# Interface swaps in a minibinder designed against CopZ

The target was the copper chaperone CopZ from Bacillales.

Target sequence: MNETVYLDIKGMHCVNCPIKVEKSVSKMNGIIEIDVNWKSEQGCVTYDRNLVSISEITERIGKMGFTAQEVNTIKR

Starting binder sequence: SMDRKKVIELAEKILDRLSGKHAEQMEDVVDRIKTPLRLTQNTKENIAEFLDQLKEAAKDKDKEAVELIDELKKELFA

Co-folded model of the target and the binder:
Amino acid sequence: MNETVYLDIKGMHCVNCPIKVEKSVSKMNGIIEIDVNWKSEQGCVTYDRNLVSISEITERIGKMGFTAQEVNTIKR
Amino acid sequence: SMDRKKVIELAEKILDRLSGKHAEQMEDVVDRIKTPLRLTQNTKENIAEFLDQLKEAAKDKDKEAVELIDELKKELFA
């Protein structure tokens, strides 16, 4: 079962920061699509809930020195 | 449409011409391209922005690197 979640990602201050995030997250088992925009400070991730959790994804990003937080208001 | 194998080949040729910090950054790009996930339009734009930075650094010093960068950008958005 696939889920798409939007993230607020803070702390990206360089042109290659989104590439680093995408590279790191894309290696996790269960990631289907990842898209990071450092100017808007947003990420969009699609993943298989049976293989990886959103908490694992945000933790991976946090270990890189950024902060990632799920955006829960997009349904509106 | 984009030829993933040609994109990888061009990216690796560019990496072979780099050293130091630029080589480390380009390794991240190569790794991302080699991962079998779709390269979204935004991902391609992120990569192109970095490639423009490399091209500026090389423009009066390594014409072959500039040509490879231009070719990679063209193939990436093909």

All structures and outcomes here were computed rather than measured, and real binding may differ.

## 1. Q25L

Q25L, in binder helix 2, ranked far worse than the starting design, which remained the parent. Glutamine had hydrogen-bonded to target N16, whereas leucine only rested against it. The salt bridge from binder D31 to target K27 was among the contacts lost elsewhere. A bulky hydrophobic group may be a poor neighbour for the N16 amide.

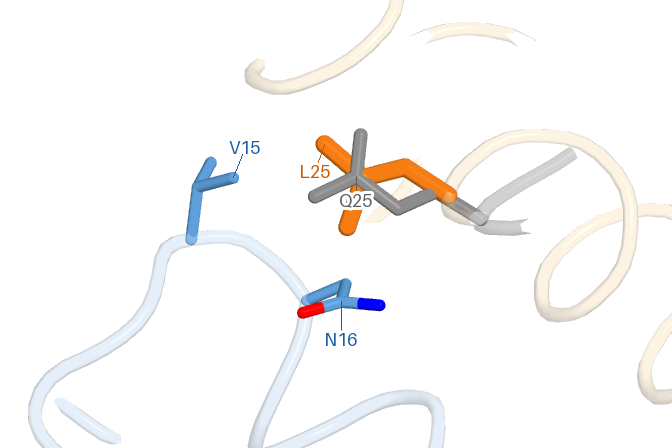
Q25L beside target V15 and N16, with the old side chain in gray, the new one in orange and target residues in blue. Only one of the repeated predictions is pictured each time, with dashes for its possible hydrogen bonds; the description keeps to bonds found in a majority of the models.

## 2. T43S

The helix 3 swap T43S was computed to be favorable and gave the new parent. Serine kept the hydrogen bond to target E22 without threonine's packing against it. Binder N46 gained a hydrogen bond to target E22, as did binder E49 to target W38, although the salt bridge to target K27 disappeared. Removing the methyl group may have let neighbouring polar groups settle into place.

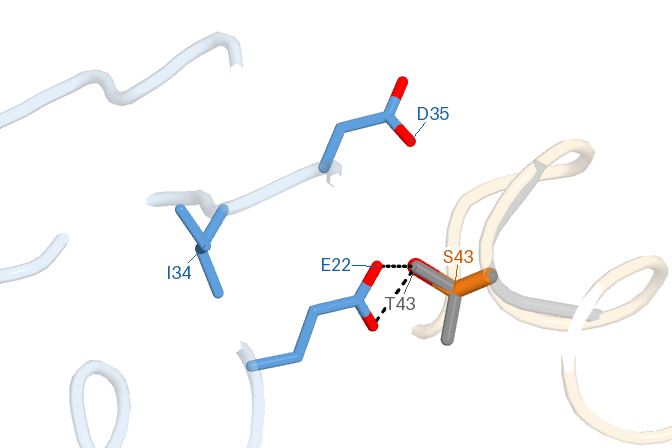
T43S with target E22, I34 and D35.

## 3. Q25N

Predicted affinity was lower with Q25N, and the parent was kept. Asparagine still touched and hydrogen-bonded to target N16, while binder L37 lost contact with target I31. The shorter amide may have shifted the binder, but the local contacts offered no clear explanation.

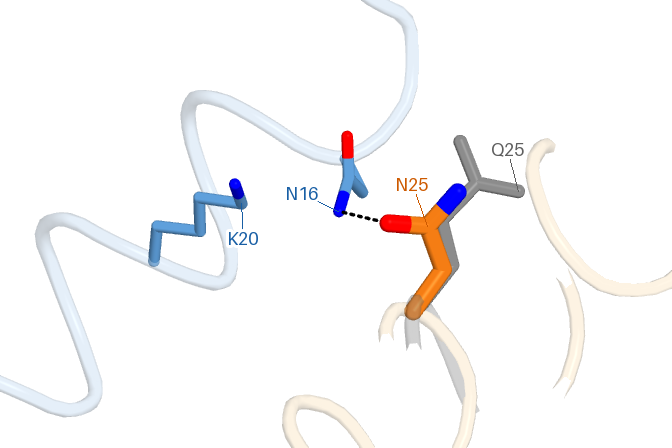
Q25N with target N16 and K20.

## 4. L37I

With L37I, in the loop between binder helices 2 and 3, the modelled interface improved, and the swap was carried forward. Isoleucine retained leucine's contacts with target S26, I31 and I32 and also reached E33. Branching nearer the backbone may have suited this surface, where a target helix lies beside a strand.

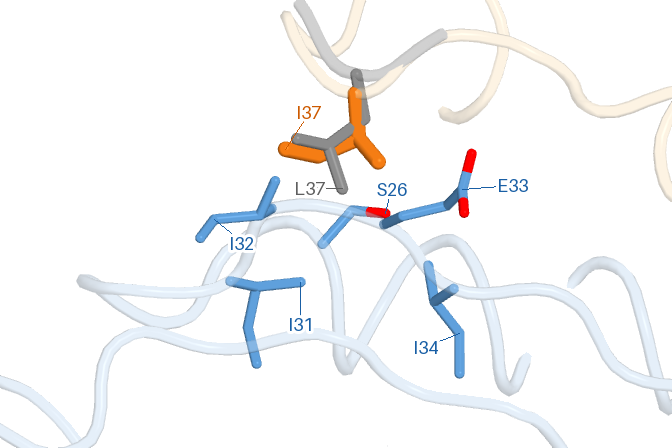
L37I with target S26 and I31 through I34.

## 5. T35I, N42Q and F50Y

The mutant combining T35I, N42Q and F50Y ranked better and became the parent. In the binder loop, I35 added target K23 to threonine's contact with S26, plausibly using the lysine's hydrocarbon stem. In helix 3, Q42 stayed against target D35, extended to V36 and N37, and hydrogen-bonded to N37 instead of the V36 backbone. Binder Y50 touched target I19 as well as V15.

Meanwhile, binder Q25 lost its hydrogen bond to target N16, and binder I37 drew away from target I32 and E33. The gain could not be assigned to any single swap.

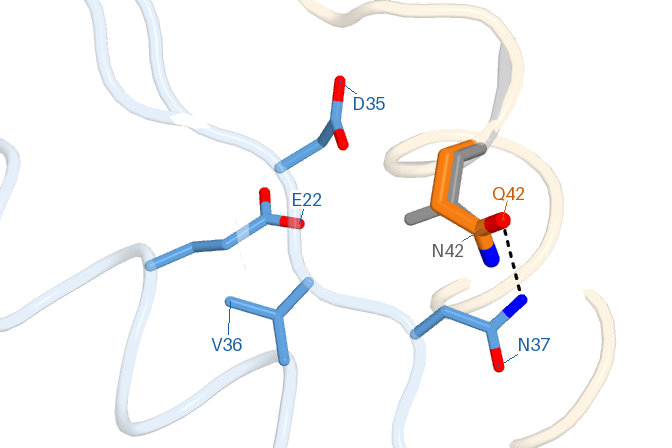
N42Q with target E22, D35, V36 and N37.

## 6. Q53N

Q53N left the ranking essentially unchanged and was not adopted. This helix 3 glutamine had only grazed target V15. Asparagine sat against it more fully, but a polar amide probably gains little from a valine.

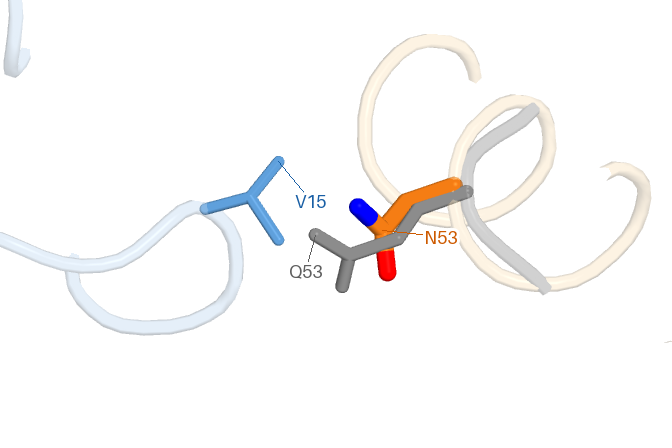
Q53N with target V15.

## 7. Y50F

The reversion Y50F had about the same predicted affinity as the parent, which kept its tyrosine. Phenylalanine held target V15 but lost I19, while binder Q25 recovered its hydrogen bond to target N16. The hydroxyl thus seemed dispensable, suggesting that the gain in mutant 5 owed more to T35I, N42Q or both.

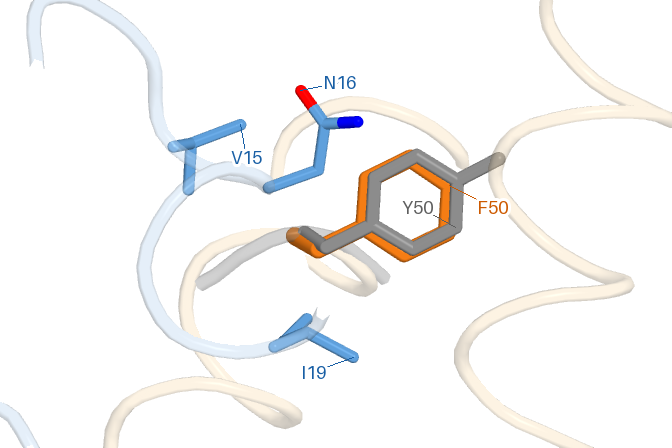
Y50F with target V15, N16 and I19.

## 8. I37P, I47H and E49K

Together, I37P, I47H and E49K ranked far worse and were discarded. The mutant could not be placed reliably on the target, so its contacts were unknown. In the parent, I37 lay against target S26 and I31, and I47 against target I19. Binder E49 touched target V15, hydrogen-bonded to W38 and paired with K39. A distorted loop, weaker hydrophobic packing or repulsion from target K39 could each have contributed.

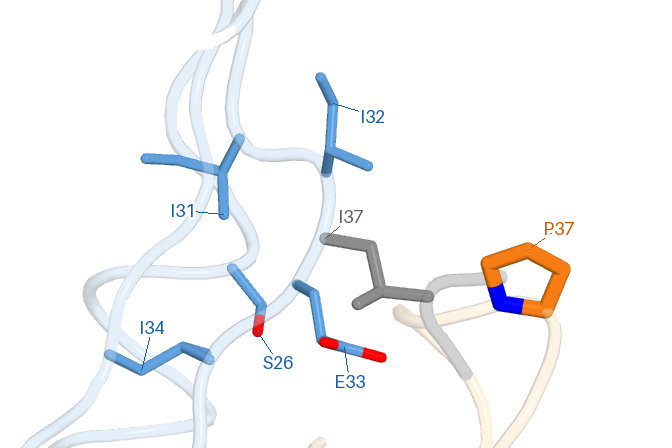
I37P laid onto the parent's pose, with target S26 and I31 through I34.

## 9. D28Y

D28Y, in helix 2, was computed to be unfavorable, so the parent stood. Aspartate had formed a salt bridge with target K23, whereas tyrosine lay against K20 and K23 without offering a charge. The broader packing apparently did not repay the loss of an ion pair on this basic patch.

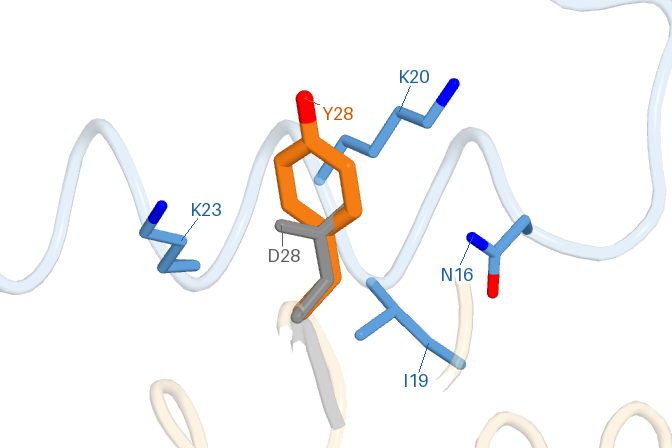
D28Y with target N16, I19, K20 and K23.

## 10. S43T, N46Q and Y50F

With S43T, N46Q and Y50F, the modelled interface deteriorated sharply, and none was retained. Binder T43 hydrogen-bonded to target D35 as well as E22. Binder Q46 kept its hold on target P18 and the V36 backbone and reached the W38 backbone, but lost the bond to E22. Binder F50 exchanged target I19 for N16, and binder E49 lost its bond to target W38. Since Y50F alone had been neutral, the larger side chains near target E22 were the likelier cause.

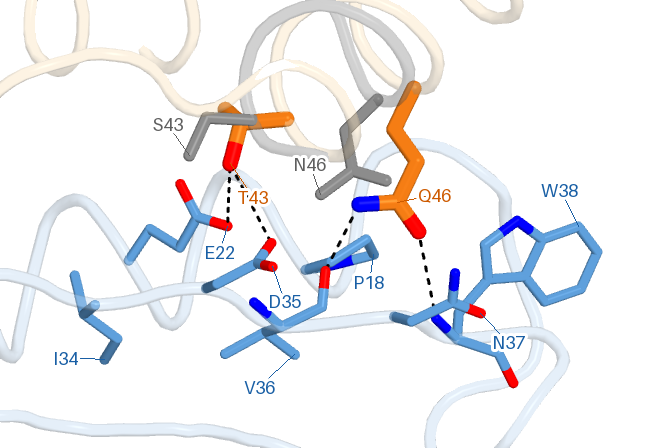
N46Q and S43T with target P18, E22 and I34 through W38.

## 11. R38E

The loop swap R38E ranked level with the parent and was set aside. Arginine had formed a salt bridge with target E33, while glutamate found no stable partner. Tolerance of a charge reversal suggested that this pair contributed little, perhaps because water screened it.

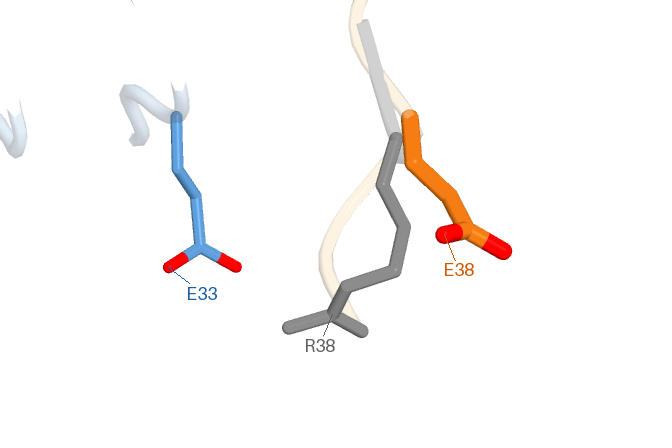
R38E with target E33.

## 12. R32N, I37H and R38K

For R32N, I37H and R38K combined, predicted affinity was much lower, and the parent was retained. Binder N32, in helix 2, hydrogen-bonded to the backbone of target I19 and K23 but gave up arginine's salt bridge with E22. Binder H37 kept target S26 but not I31, binder K38 scarcely reached target E33, and binder I47 left target I19. Given the tolerance seen at position 38, the swaps at 32 and 37 were more plausible causes, though neither was isolated.

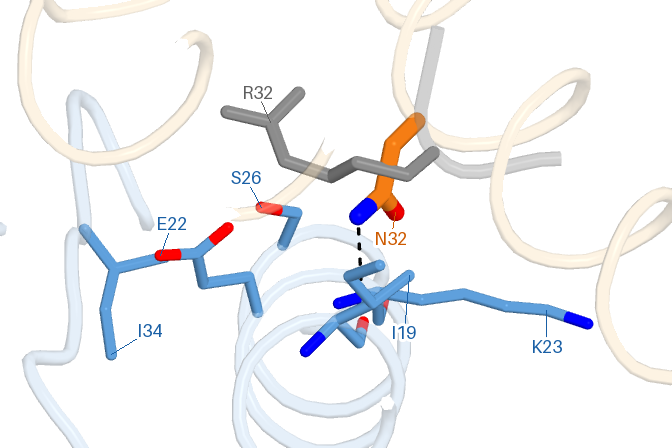
R32N with target I19, E22, K23, S26 and I34.

## 13. Q25L, R38Y and S43N

The combination of Q25L, R38Y and S43N was computed to be strongly unfavorable and was dropped. No dependable binding arrangement emerged. The original residues had contacted target N16, E33 and E22, respectively. Q25L had already been costly in the starting design, and asparagine may have crowded the space beside target E22, but their shares could not be separated.

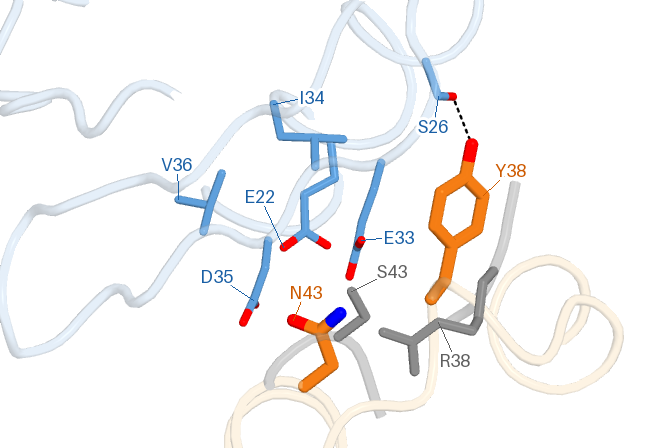
S43N and R38Y with target E22, S26 and E33 through V36.

## 14. I47Y

I47Y, in helix 3, ranked worse and was not kept. Tyrosine contacted target I19 as isoleucine had, and other binder residues made new contacts with target N16 and S26. However, binder N46 lost its hydrogen bond to target E22, and binder I35 separated from target K23. The larger ring may have displaced these neighbours.

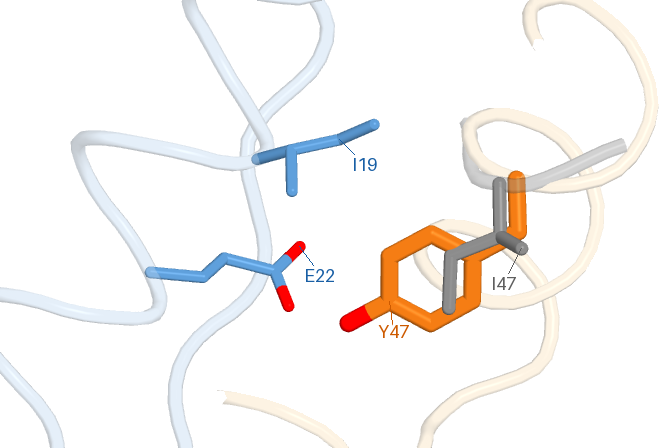
I47Y with target I19 and E22.

## 15. I35D, S43H and E49V

Introducing I35D, S43H and E49V made predicted affinity far lower, leaving the parent in place. The mutant's position on the target was too uncertain to assign contacts. Chemically, the swaps put a charge where isoleucine had met target K23 and S26, set a ring where serine had bonded to target E22, and removed the carboxylate serving target W38 and K39. Any of these could have mattered.

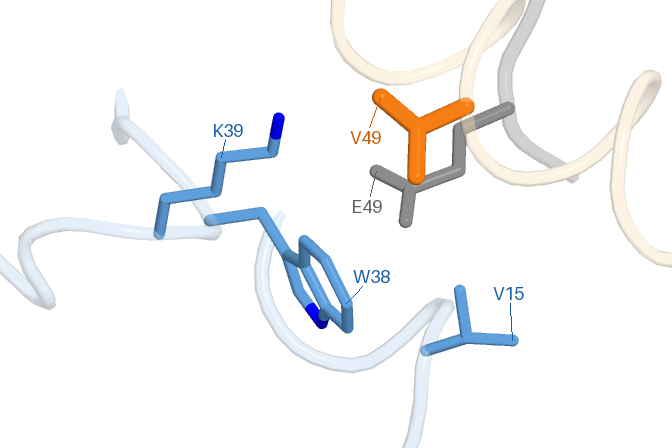
E49V with target V15, W38 and K39.

## 16. R38N

R38N was computed to be roughly neutral, and arginine stayed. The salt bridge with target E33 dwindled to a marginal contact, while binder D28 and Y50 lost packing against target K23 and I19, respectively. As with R38E, the loop's ion pair appeared optional.

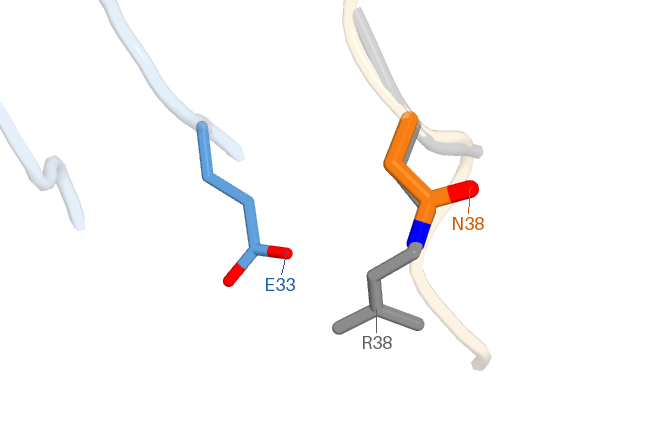
R38N with target E33.

## 17. Q25A, V29A and I37L

The mutant carrying Q25A, V29A and I37L ranked about the same as the parent and did not replace it. The helix 2 alanines only brushed target N16 and I19, where the larger residues had packed. Binder L37 added target I32 to S26 and I31. Positions 25 and 29 thus seemed to tolerate trimming, although the swaps could have offset one another. The earlier penalties at position 25 may have reflected ill-fitting replacements more than a need for glutamine.

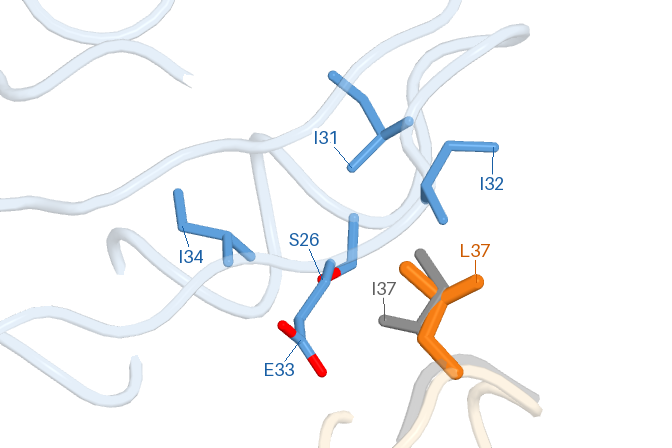
I37L with target S26 and I31 through I34.

## 18. N46Q

With N46Q alone, the modelled interface deteriorated greatly, and the swap was rejected. Glutamine still lay against target P18 but lost asparagine's hydrogen bonds to E22 and the V36 backbone. Binder E49 also disengaged from target V15 and W38, and new contacts elsewhere did not compensate. An extra methylene probably carried the amide past its partners, which could also account for much of the decline in mutant 10.

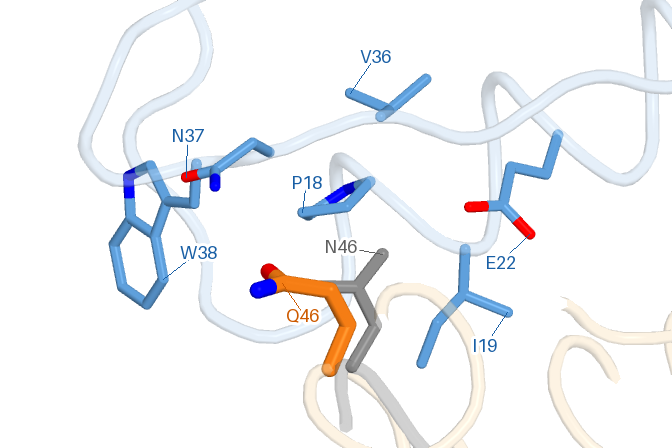
N46Q with target P18, I19, E22 and V36 through W38.

## 19. K63Q

K63Q made no appreciable difference to predicted affinity and was not carried forward. Neither lysine nor glutamine at this helix 4 position made a persistent contact with the target.

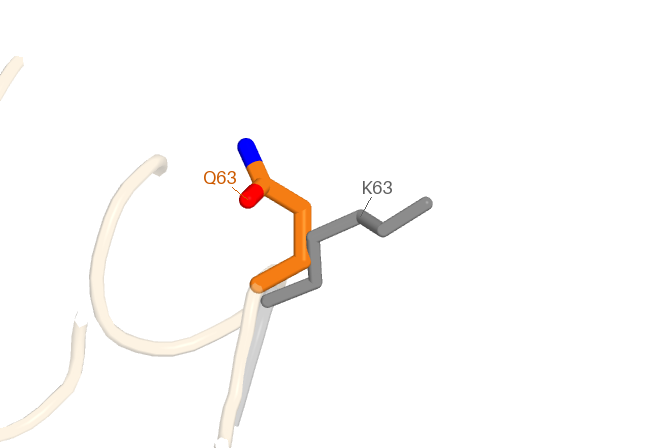
K63Q, with no target residue near enough to be drawn.

## Final design and preferences of the target

The best design was mutant 5, carrying T35I, L37I, N42Q, T43S and F50Y. It ranked far better than the start, and its interface was predicted with confidence.

Final binder sequence: SMDRKKVIELAEKILDRLSGKHAEQMEDVVDRIKIPIRLTQQSKENIAEYLDQLKEAAKDKDKEAVELIDELKKELFA

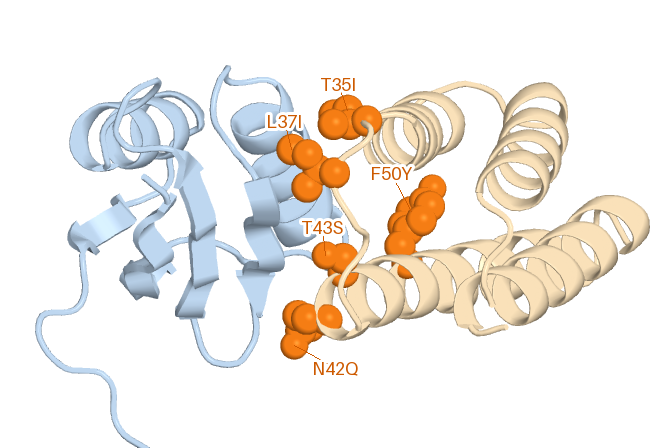
The final complex, with the target in pale blue, the binder in pale orange and side chains that differ from the start as orange spheres.

The predictions favored compact polar side chains around target E22: serine at binder position 43 and, most clearly, asparagine at 46, which linked E22 to the target's V36 backbone. They also favored an acid at binder position 28, facing target K23. Binder R32 paired with target E22, binder E49 with target K39, and binder Q42 hydrogen-bonded to target N37, although none of these positions was changed alone.

The favored nonpolar contacts came from aliphatic residues at binder positions 35 and 37 near target S26, isoleucine at 47 against target I19, and either phenylalanine or tyrosine at 50 against target V15. Binder positions 38, 53 and 63 tolerated the single swaps tried. The predictions argued against enlarging residues 43, 46 or 47, trading the charge at 28 for an aromatic ring, or placing leucine or asparagine at 25.